# Side-chain changes in an antibody Fv modelled against a Burkholderiaceae recombinase-family protein

Target, a resolvase/invertase-type recombinase catalytic domain-containing protein, or possibly one domain of it: MAVHAITAVRMDGNSQRVTHVLWGQVSVSGEQFEVAPHASPAIEVVEALARGDTVVTVFPLDGQRVAGPEVRRVLDEAGREGIEMVVADSDAGQTLADLPRLDHE

Starting Fv: VH: EVQLVQSGAEVKKPGESLKISCKGSGYTSIFAGWGWVRQMPGKGLEWMGIINMGKDYRRYSPSFQGQVTISADKSITTAYLQWSSLKASDTAMYYCARRGILGTLDYWGQGTLVTVSS VL: DIVMTQTPLSSPVTLGQPASISCRSSQSLLFGNGRNLLSWLQQRPGQPPRLLIYDVKNLFSGVPDRFSGSGAGTDFTLKISRVEAEDVGVYYCMQTFRWPLTFGGGTKVEIK

Predicted starting complex, target first:
Amino acid sequence: MAVHAITAVRMDGNSQRVTHVLWGQVSVSGEQFEVAPHASPAIEVVEALARGDTVVTVFPLDGQRVAGPEVRRVLDEAGREGIEMVVADSDAGQTLADLPRLDHE
Amino acid sequence: EVQLVQSGAEVKKPGESLKISCKGSGYTSIFAGWGWVRQMPGKGLEWMGIINMGKDYRRYSPSFQGQVTISADKSITTAYLQWSSLKASDTAMYYCARRGILGTLDYWGQGTLVTVSS
Amino acid sequence: DIVMTQTPLSSPVTLGQPASISCRSSQSLLFGNGRNLLSWLQQRPGQPPRLLIYDVKNLFSGVPDRFSGSGAGTDFTLKISRVEAEDVGVYYCMQTFRWPLTFGGGTKVEIK
Repeated sequence: MAVHAITAVRMDGNSQRVTHVLWGQVSVSGEQFEVAPHASPAIEVVEALARGDTVVTVFPLDGQRVAGPEVRRVLDEAGREGIEMVVADSDAGQTLADLPRLDHE
Repeated sequence: EVQLVQSGAEVKKPGESLKISCKGSGYTSIFAGWGWVRQMPGKGLEWMGIINMGKDYRRYSPSFQGQVTISADKSITTAYLQWSSLKASDTAMYYCARRGILGTLDYWGQGTLVTVSS
Repeated sequence: DIVMTQTPLSSPVTLGQPASISCRSSQSLLFGNGRNLLSWLQQRPGQPPRLLIYDVKNLFSGVPDRFSGSGAGTDFTLKISRVEAEDVGVYYCMQTFRWPLTFGGGTKVEIK
């Protein structure tokens, strides 16, 4: 079972659908990326979750990286699989749209 | 490797203030924040509260709300626990622990023994 | 608050024999993607707690494989297949499903 961290997203226009992620595999301790961040279509995140891997978010903070909420699979109205951030009381207000965008490094 | 180093043992009198610290080493580790845990002599573990790394966000256990202040200096990866007026009943071991990327308390400091007596 | 109940309170064990510790939560700890947010901590005499197991069954770094975890929902078990002298201490379950975080009351493992 692997742990992955999404550090950036690409969004589809006005739909709030994540189409691509910048993500890598992290050690459970968060000390290093075991697979360096790379761009992938969001379906690969769905596939990792289906395998039982854990996917979390990582946000920038003043030159550091901060662990954020977990990601889960969802289905849209058309039955297409996607991803969303799991909202908890302690993480209120954050969404995947709050991550950095792939096209604006 | 990740290490949490706490400030040294304290011997205080009732009514005095105190601020103890927990400094993270291993500088580039990704984590969510810090938690503080009390262990009274001969007793189990009690969660006191947390502070998040990202958001300026704190949560206290109901038993500790208004009794202590949890703070952090994120630029030096250091969390703090402080009392404005200590009581003899504050005599305990105080642990810091970090909230890891999976949300659990994964690494723990060595503890700070606080003794409050006249 | 989620109440965590551990049994037994004390587990004296002959060296080399197995030990089993039970933890029950007052609410399900099942989270998204099938994770149950239950961890086990070990506190050796005179030492700080350390993480042994996260998400019910995953060994944390440096934890020997004689430790194992099982369970789901509200019922969880920590097992030590062959107790060694260094395993003496108090074991706590901890839930990180919902604030406030809560611990079990602890189980003391000791050599008889």

The site combines hydrophobic strand residues of the target, including V3, V26, V58, F59 and V66, with a loop at S27–E31 and the acidic residues E70, D89 and D91. In the starting design, heavy I30 lies against target F33, V58 and A67, while heavy I101 and L102 cover several valines and light R35 pairs with target E70.

Numbering is sequential along each chain and follows no antibody scheme. All structures and effects on binding are a prediction model's estimates, and none has been measured.

## 1. Heavy F31M / light N33V

Heavy F31M / light N33V is a poorer predicted binder than the starting design, which remains the baseline. Heavy M31 keeps the main-chain hydrogen bond to target A67, and light position 33 exchanges a marginal contact with target E70 for one with R73.

The clearer losses lie elsewhere: heavy K55 gives up its bond to the target A92 backbone, and heavy I101 and L102 leave target V28 and T54, respectively. This suggests a shift in fit, which either change could cause.

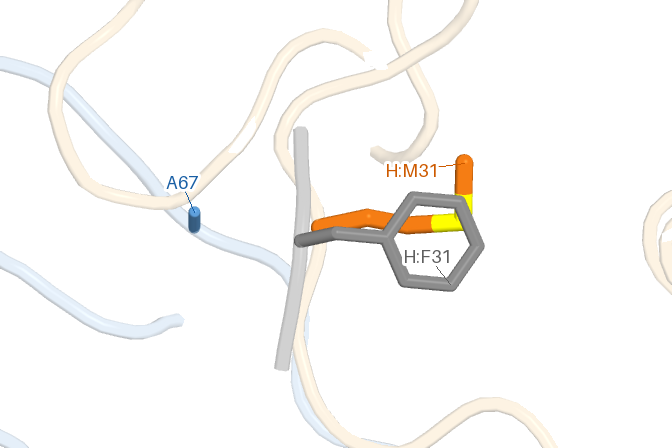
Heavy F31M beside target A67, with the old side chain gray, the new one orange and the target blue. Each close-up shows one of several predicted models, with close polar atoms joined by dashes; the text follows the consensus of the predictions, so the two can differ.

## 2. Heavy R98S / light R35W

Predicted binding is much weaker with heavy R98S / light R35W, and the Fv cannot be placed reliably. In the baseline, heavy R98 in CDR-H3 donates a hydrogen bond to the target S29 backbone. Light R35 in CDR-L1 rests on target T54 and forms a salt bridge with E70. Serine is probably too short to replace the first arginine, and tryptophan lacks the charge of the second.

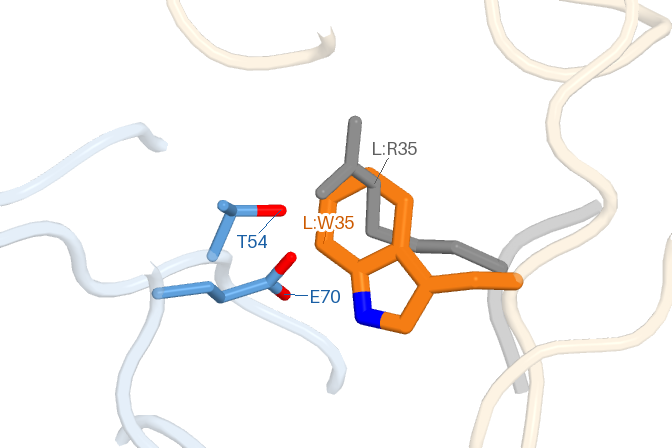
Light R35W overlaid on the baseline pose, with target T54 and E70.

## 3. Heavy M53F/K55S

The CDR-H2 variant heavy M53F/K55S underperforms in silico. Phenylalanine keeps methionine's contact with target V66 and also reaches L61 and Q64. Serine, however, finds no lasting partner, whereas lysine bonds to the backbone of target D91 and A92 and lies along Q94. Losing that long polar side chain may outweigh the added packing.

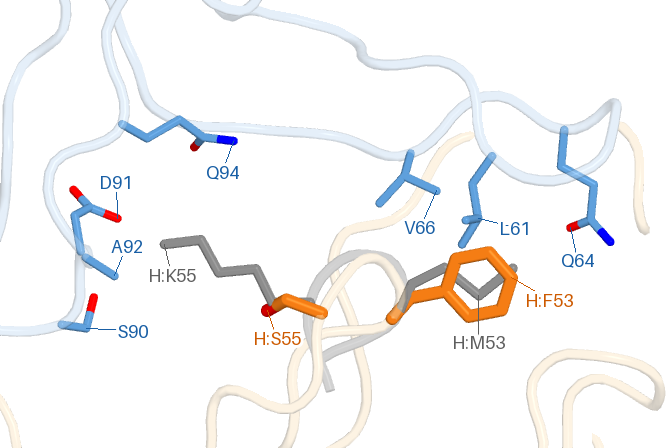
Heavy M53F/K55S with target L61, Q64, V66, D91, A92 and Q94.

## 4. Heavy N52Y / light R35T

Heavy N52Y / light R35T is predicted to be strongly deleterious, leaving no dependable model of the complex. Threonine is short and neutral, so it cannot reproduce the salt bridge from light R35 to target E70. Heavy N52 in CDR-H2 only grazes target S90, although a bulky tyrosine there could crowd the loop.

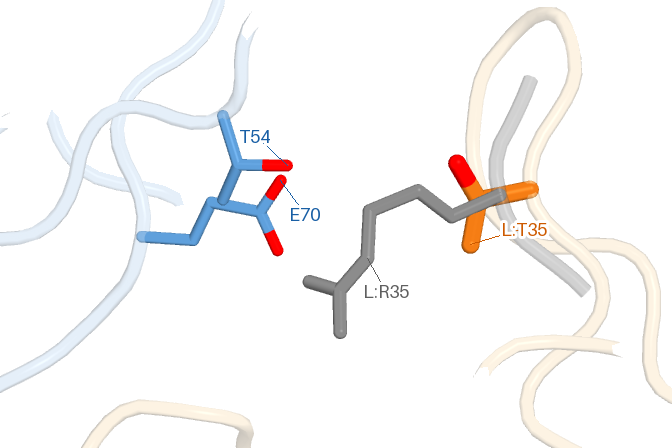
Light R35T superimposed on the baseline pose near target T54 and E70.

## 5. Heavy F31Y / light R35K

Heavy F31Y / light R35K gives a far poorer predicted binder, with an uncertain orientation on the target. Both changes are conservative. Tyrosine adds a hydroxyl to a CDR-H1 residue that bonds to target A67 through its main chain, and lysine keeps a positive charge for target E70.

If the light change is responsible, charge alone is insufficient, and arginine's reach and flat guanidinium group may matter. A penalty from the new hydroxyl is also possible.

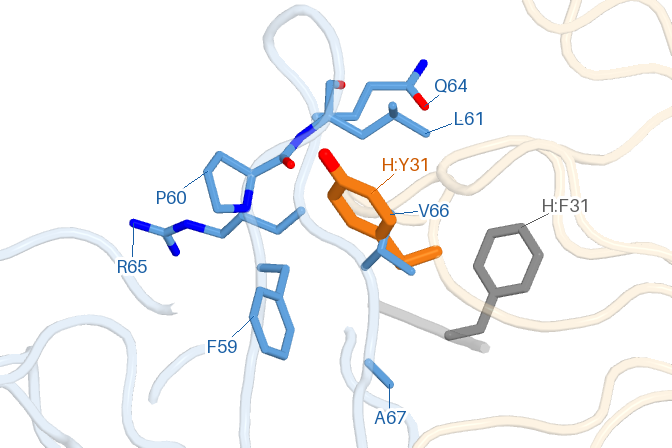
Heavy F31Y laid onto the baseline pose, with target F59–L61 and Q64–A67.

## 6. Heavy Y107W / light R35W

With heavy Y107W / light R35W, predicted binding weakens sharply and no credible complex emerges. Heavy Y107 in CDR-H3 only skims target S29 and E31, so it has little direct contact to lose. Heavy R98 is intact here, unlike in variant 2, which points toward the shared loss of light R35 and its salt bridge without isolating it.

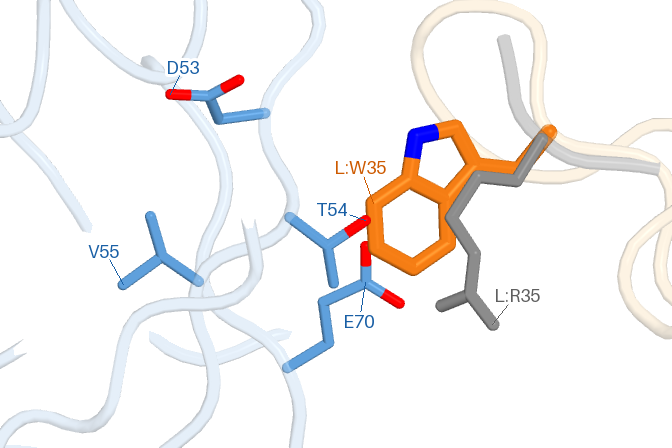
Light R35W overlaid on the baseline pose, with target D53, T54, V55 and E70.

## 7. Heavy M53W/R98Q

Heavy M53W/R98Q underperforms severely in silico, and its placement is unresolved. Tryptophan may be too large for the space where flexible methionine meets target V66. Glutamine can donate hydrogen bonds, but it is shorter than arginine and may not reach the target S29 backbone.

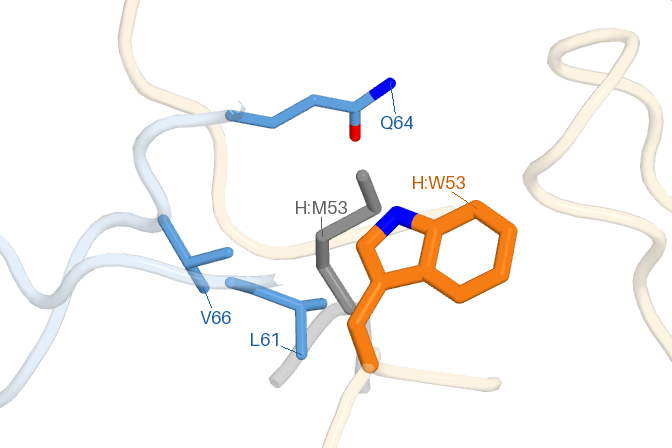
Heavy M53W superimposed on the baseline pose beside target L61, Q64 and V66.

## 8. Heavy G54L/G103R

Heavy G54L/G103R is a better predicted binder and becomes the baseline. In CDR-H2, heavy G54 makes only faint contact with target L61 and V66, whereas leucine settles against the ring of target F59. In CDR-H3, heavy G103 has no consistent partner, whereas arginine forms salt bridges with target E70 and D89.

Both side chains match their surroundings, one hydrophobic and the other acidic. Together they appear to outweigh the lost contact between heavy I101 and target A67, though their separate contributions are unknown.

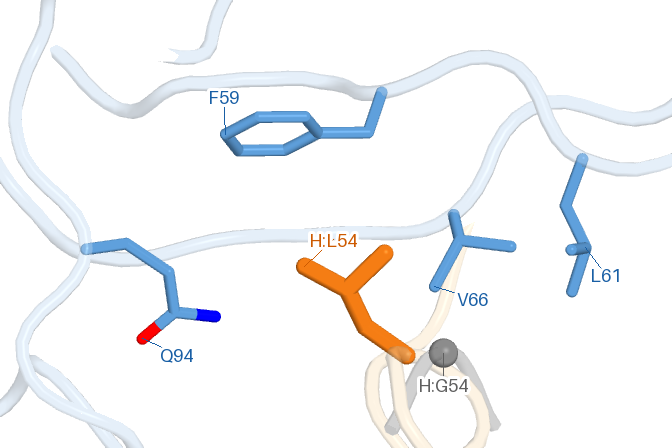
Heavy G54L among target F59, L61, V66 and Q94.

## 9. Heavy F31L/L102K

Predicted binding for heavy F31L/L102K falls far below the new baseline, with no trustworthy bound arrangement. Heavy L102 sits on target V3 and V28, so lysine would bring a charge onto a nonpolar patch, probably at a cost in desolvation. Leucine at heavy position 31 could in principle keep the main-chain bond to target A67, but removing the ring may alter the loop.

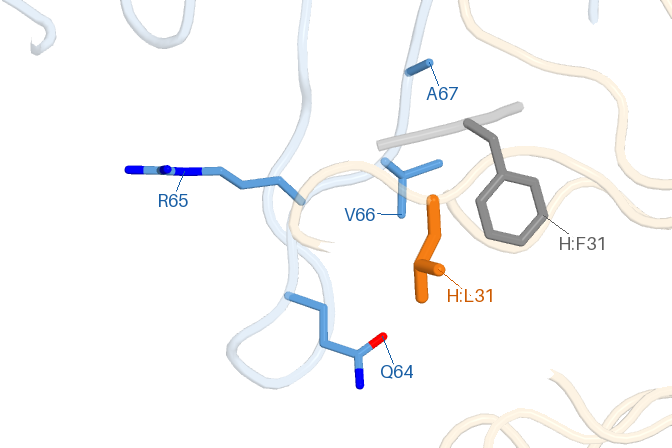
Heavy F31L with target Q64, R65, V66 and A67.

## 10. Heavy L54Y/Y57D

Heavy L54Y/Y57D is predicted to be roughly neutral and is not carried forward. Heavy Y54 keeps the contact with target F59 and adds Q94. Heavy D57 loses tyrosine's packing on target D91 and only brushes S90 and A92.

Heavy R99 and R103 both lose salt bridges to target D89, perhaps because the new carboxylate disturbs the local charge balance. In exchange, light W99 meets target D89, and heavy E1 and K74 gain hydrogen bonds to target E31 and Q64, respectively. The gains and losses appear to cancel.

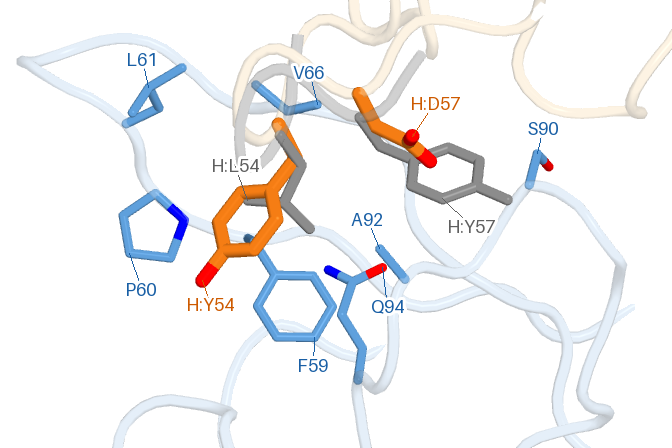
Heavy L54Y/Y57D with target F59, L61, V66, S90, A92 and Q94.

## 11. Heavy R98D / light R35Y

Heavy R98D / light R35Y is a much poorer predicted binder, lacking a well-defined position on the target. Aspartate cannot donate arginine's hydrogen bond to the target S29 backbone and may be repelled by nearby target E31. Tyrosine, like tryptophan and threonine before it, offers no positive charge to target E70.

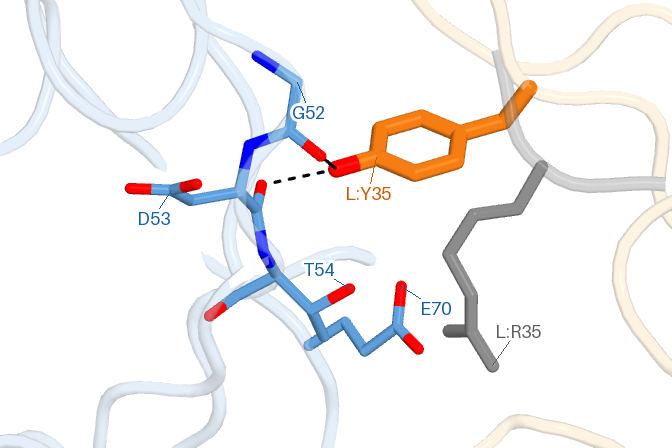
Light R35Y with target G52, D53, T54 and E70.

## 12. Heavy S29E / light F31L

Predicted binding is weaker with heavy S29E / light F31L. Heavy S29 simply rests on target E31. Glutamate adds a main-chain bond there, contacts with target Q32 and F33, and a salt bridge to R65, while neighboring heavy T28 and F31 also gain hydrogen bonds.

However, light L31 keeps only target V86, losing the ring's contact with E70, and heavy I101 moves from target V26 and V56 to S29. The new polar contacts may not repay the lost hydrophobic packing.

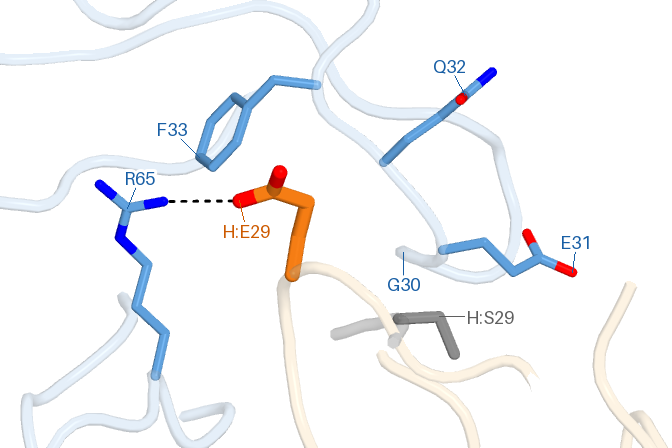
Heavy S29E with target G30–F33 and R65, the baseline binder laid onto the variant's pose.

## 13. Heavy F31W/A32L

The CDR-H1 pair heavy F31W/A32L is predicted to be deleterious. Tryptophan preserves the main-chain bond to target A67, and leucine packs against that residue more fully than alanine does. Heavy I101 gains target G30 but, as in variant 12, leaves V26 and V56. The extra bulk may push CDR-H3 off these valines.

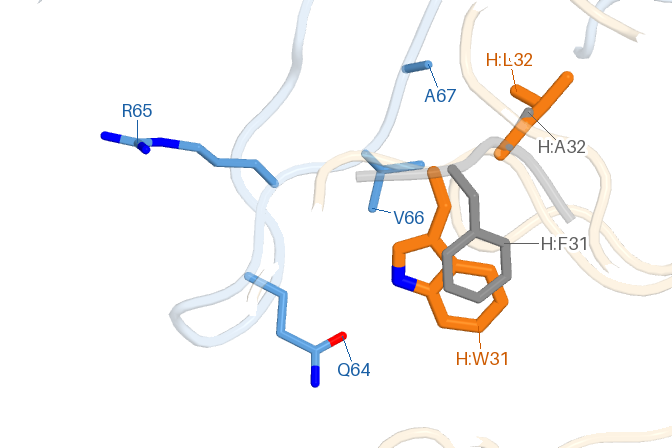
Heavy F31W/A32L alongside target Q64–A67.

## 14. Heavy T104Q / light G32S

Heavy T104Q / light G32S outperforms the baseline in silico, and both changes are kept. Heavy Q104 just reaches target V28, where threonine has no stable contact. Light position 32 trades a glancing contact with target E70 for equally faint ones with R72 and V86.

Elsewhere, heavy Y57 gains target S90 and heavy I101 gains target G30. Heavy R103 bonds to the target G68 backbone but releases D89, and heavy L102 leaves target V28. The direct contacts do not explain the improvement, which may come from this rearrangement.

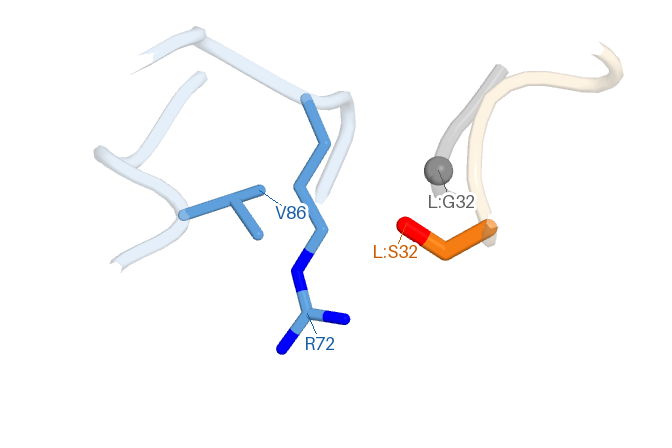
Light G32S near target R72 and V86.

## 15. Light N33Y/Y54W

Light N33Y/Y54W makes predicted binding much weaker. In the current baseline, light N33 forms a hydrogen bond with target E70. Tyrosine replaces this with packing on target L49 and R73 and a bond to the R73 backbone. In the framework, light W54 keeps target V28 and adds M1. Losing a polar partner for target E70 may contribute, but the contacts do not readily account for so large a drop.

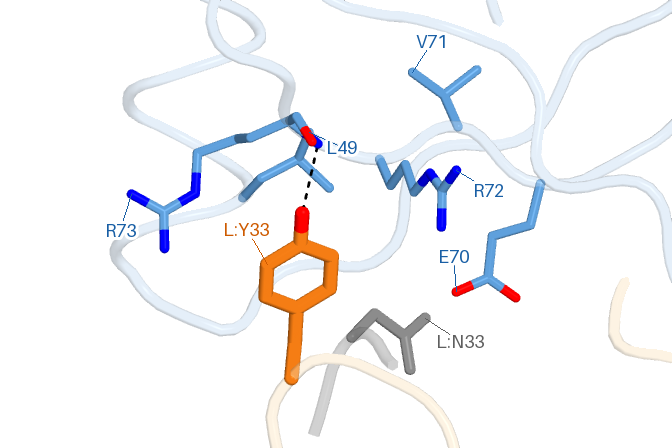
Light N33Y with target L49 and E70–R73.

## Final design

The best design is variant 14, which carries heavy G54L/G103R/T104Q and light G32S. It is a far better predicted binder than the starting Fv, and its interface is modelled with confidence.

Final Fv: VH: EVQLVQSGAEVKKPGESLKISCKGSGYTSIFAGWGWVRQMPGKGLEWMGIINMLKDYRRYSPSFQGQVTISADKSITTAYLQWSSLKASDTAMYYCARRGILRQLDYWGQGTLVTVSS VL: DIVMTQTPLSSPVTLGQPASISCRSSQSLLFSNGRNLLSWLQQRPGQPPRLLIYDVKNLFSGVPDRFSGSGAGTDFTLKISRVEAEDVGVYYCMQTFRWPLTFGGGTKVEIK

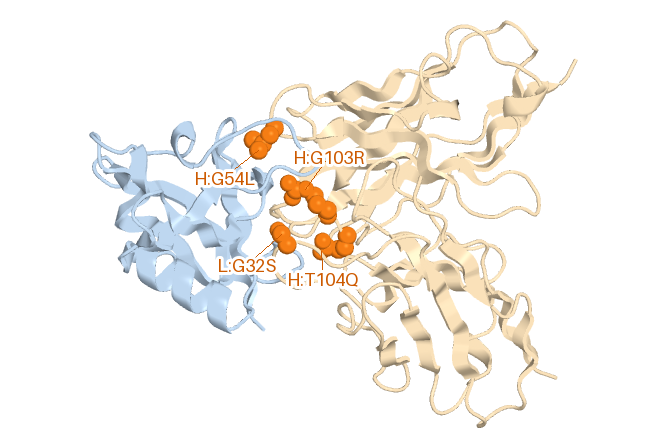
The final complex, with the target pale blue, the Fv pale orange and the side chains that differ from the start as orange spheres.

## What the predictions favor at this site

The predictions favor nonpolar side chains over the target's strands. Heavy I30 covers target F33, V58 and V66, heavy M53 and L54 cover target V66 and F59, and heavy I101 and L102 cover target V26, V56 and V3. Tyrosine also appears tolerated at heavy position 54. Main-chain bonds from heavy I30 and F31 to target G30 and A67 align CDR-H1.

Around the acidic residues and exposed backbone, they favor arginines and other hydrogen-bond donors. Light R35 and N33 engage target E70, and heavy R98 holds the target S29 backbone. In the final complex, heavy R103 bonds to target G68 and pairs with D91, while heavy N52, Y57, R59 and R99 and light W99 engage target D89 and S90.

The predictions argue against replacing light R35, heavy R98 or heavy F31, placing a charge at heavy position 102, or drawing heavy I101 away from its valines. Because every variant pairs two changes, these assignments are inferences. Both predicted gains involve giving a glycine near the interface a side chain, whereas enlarging residues that already have partners brings no predicted benefit in the combinations tried.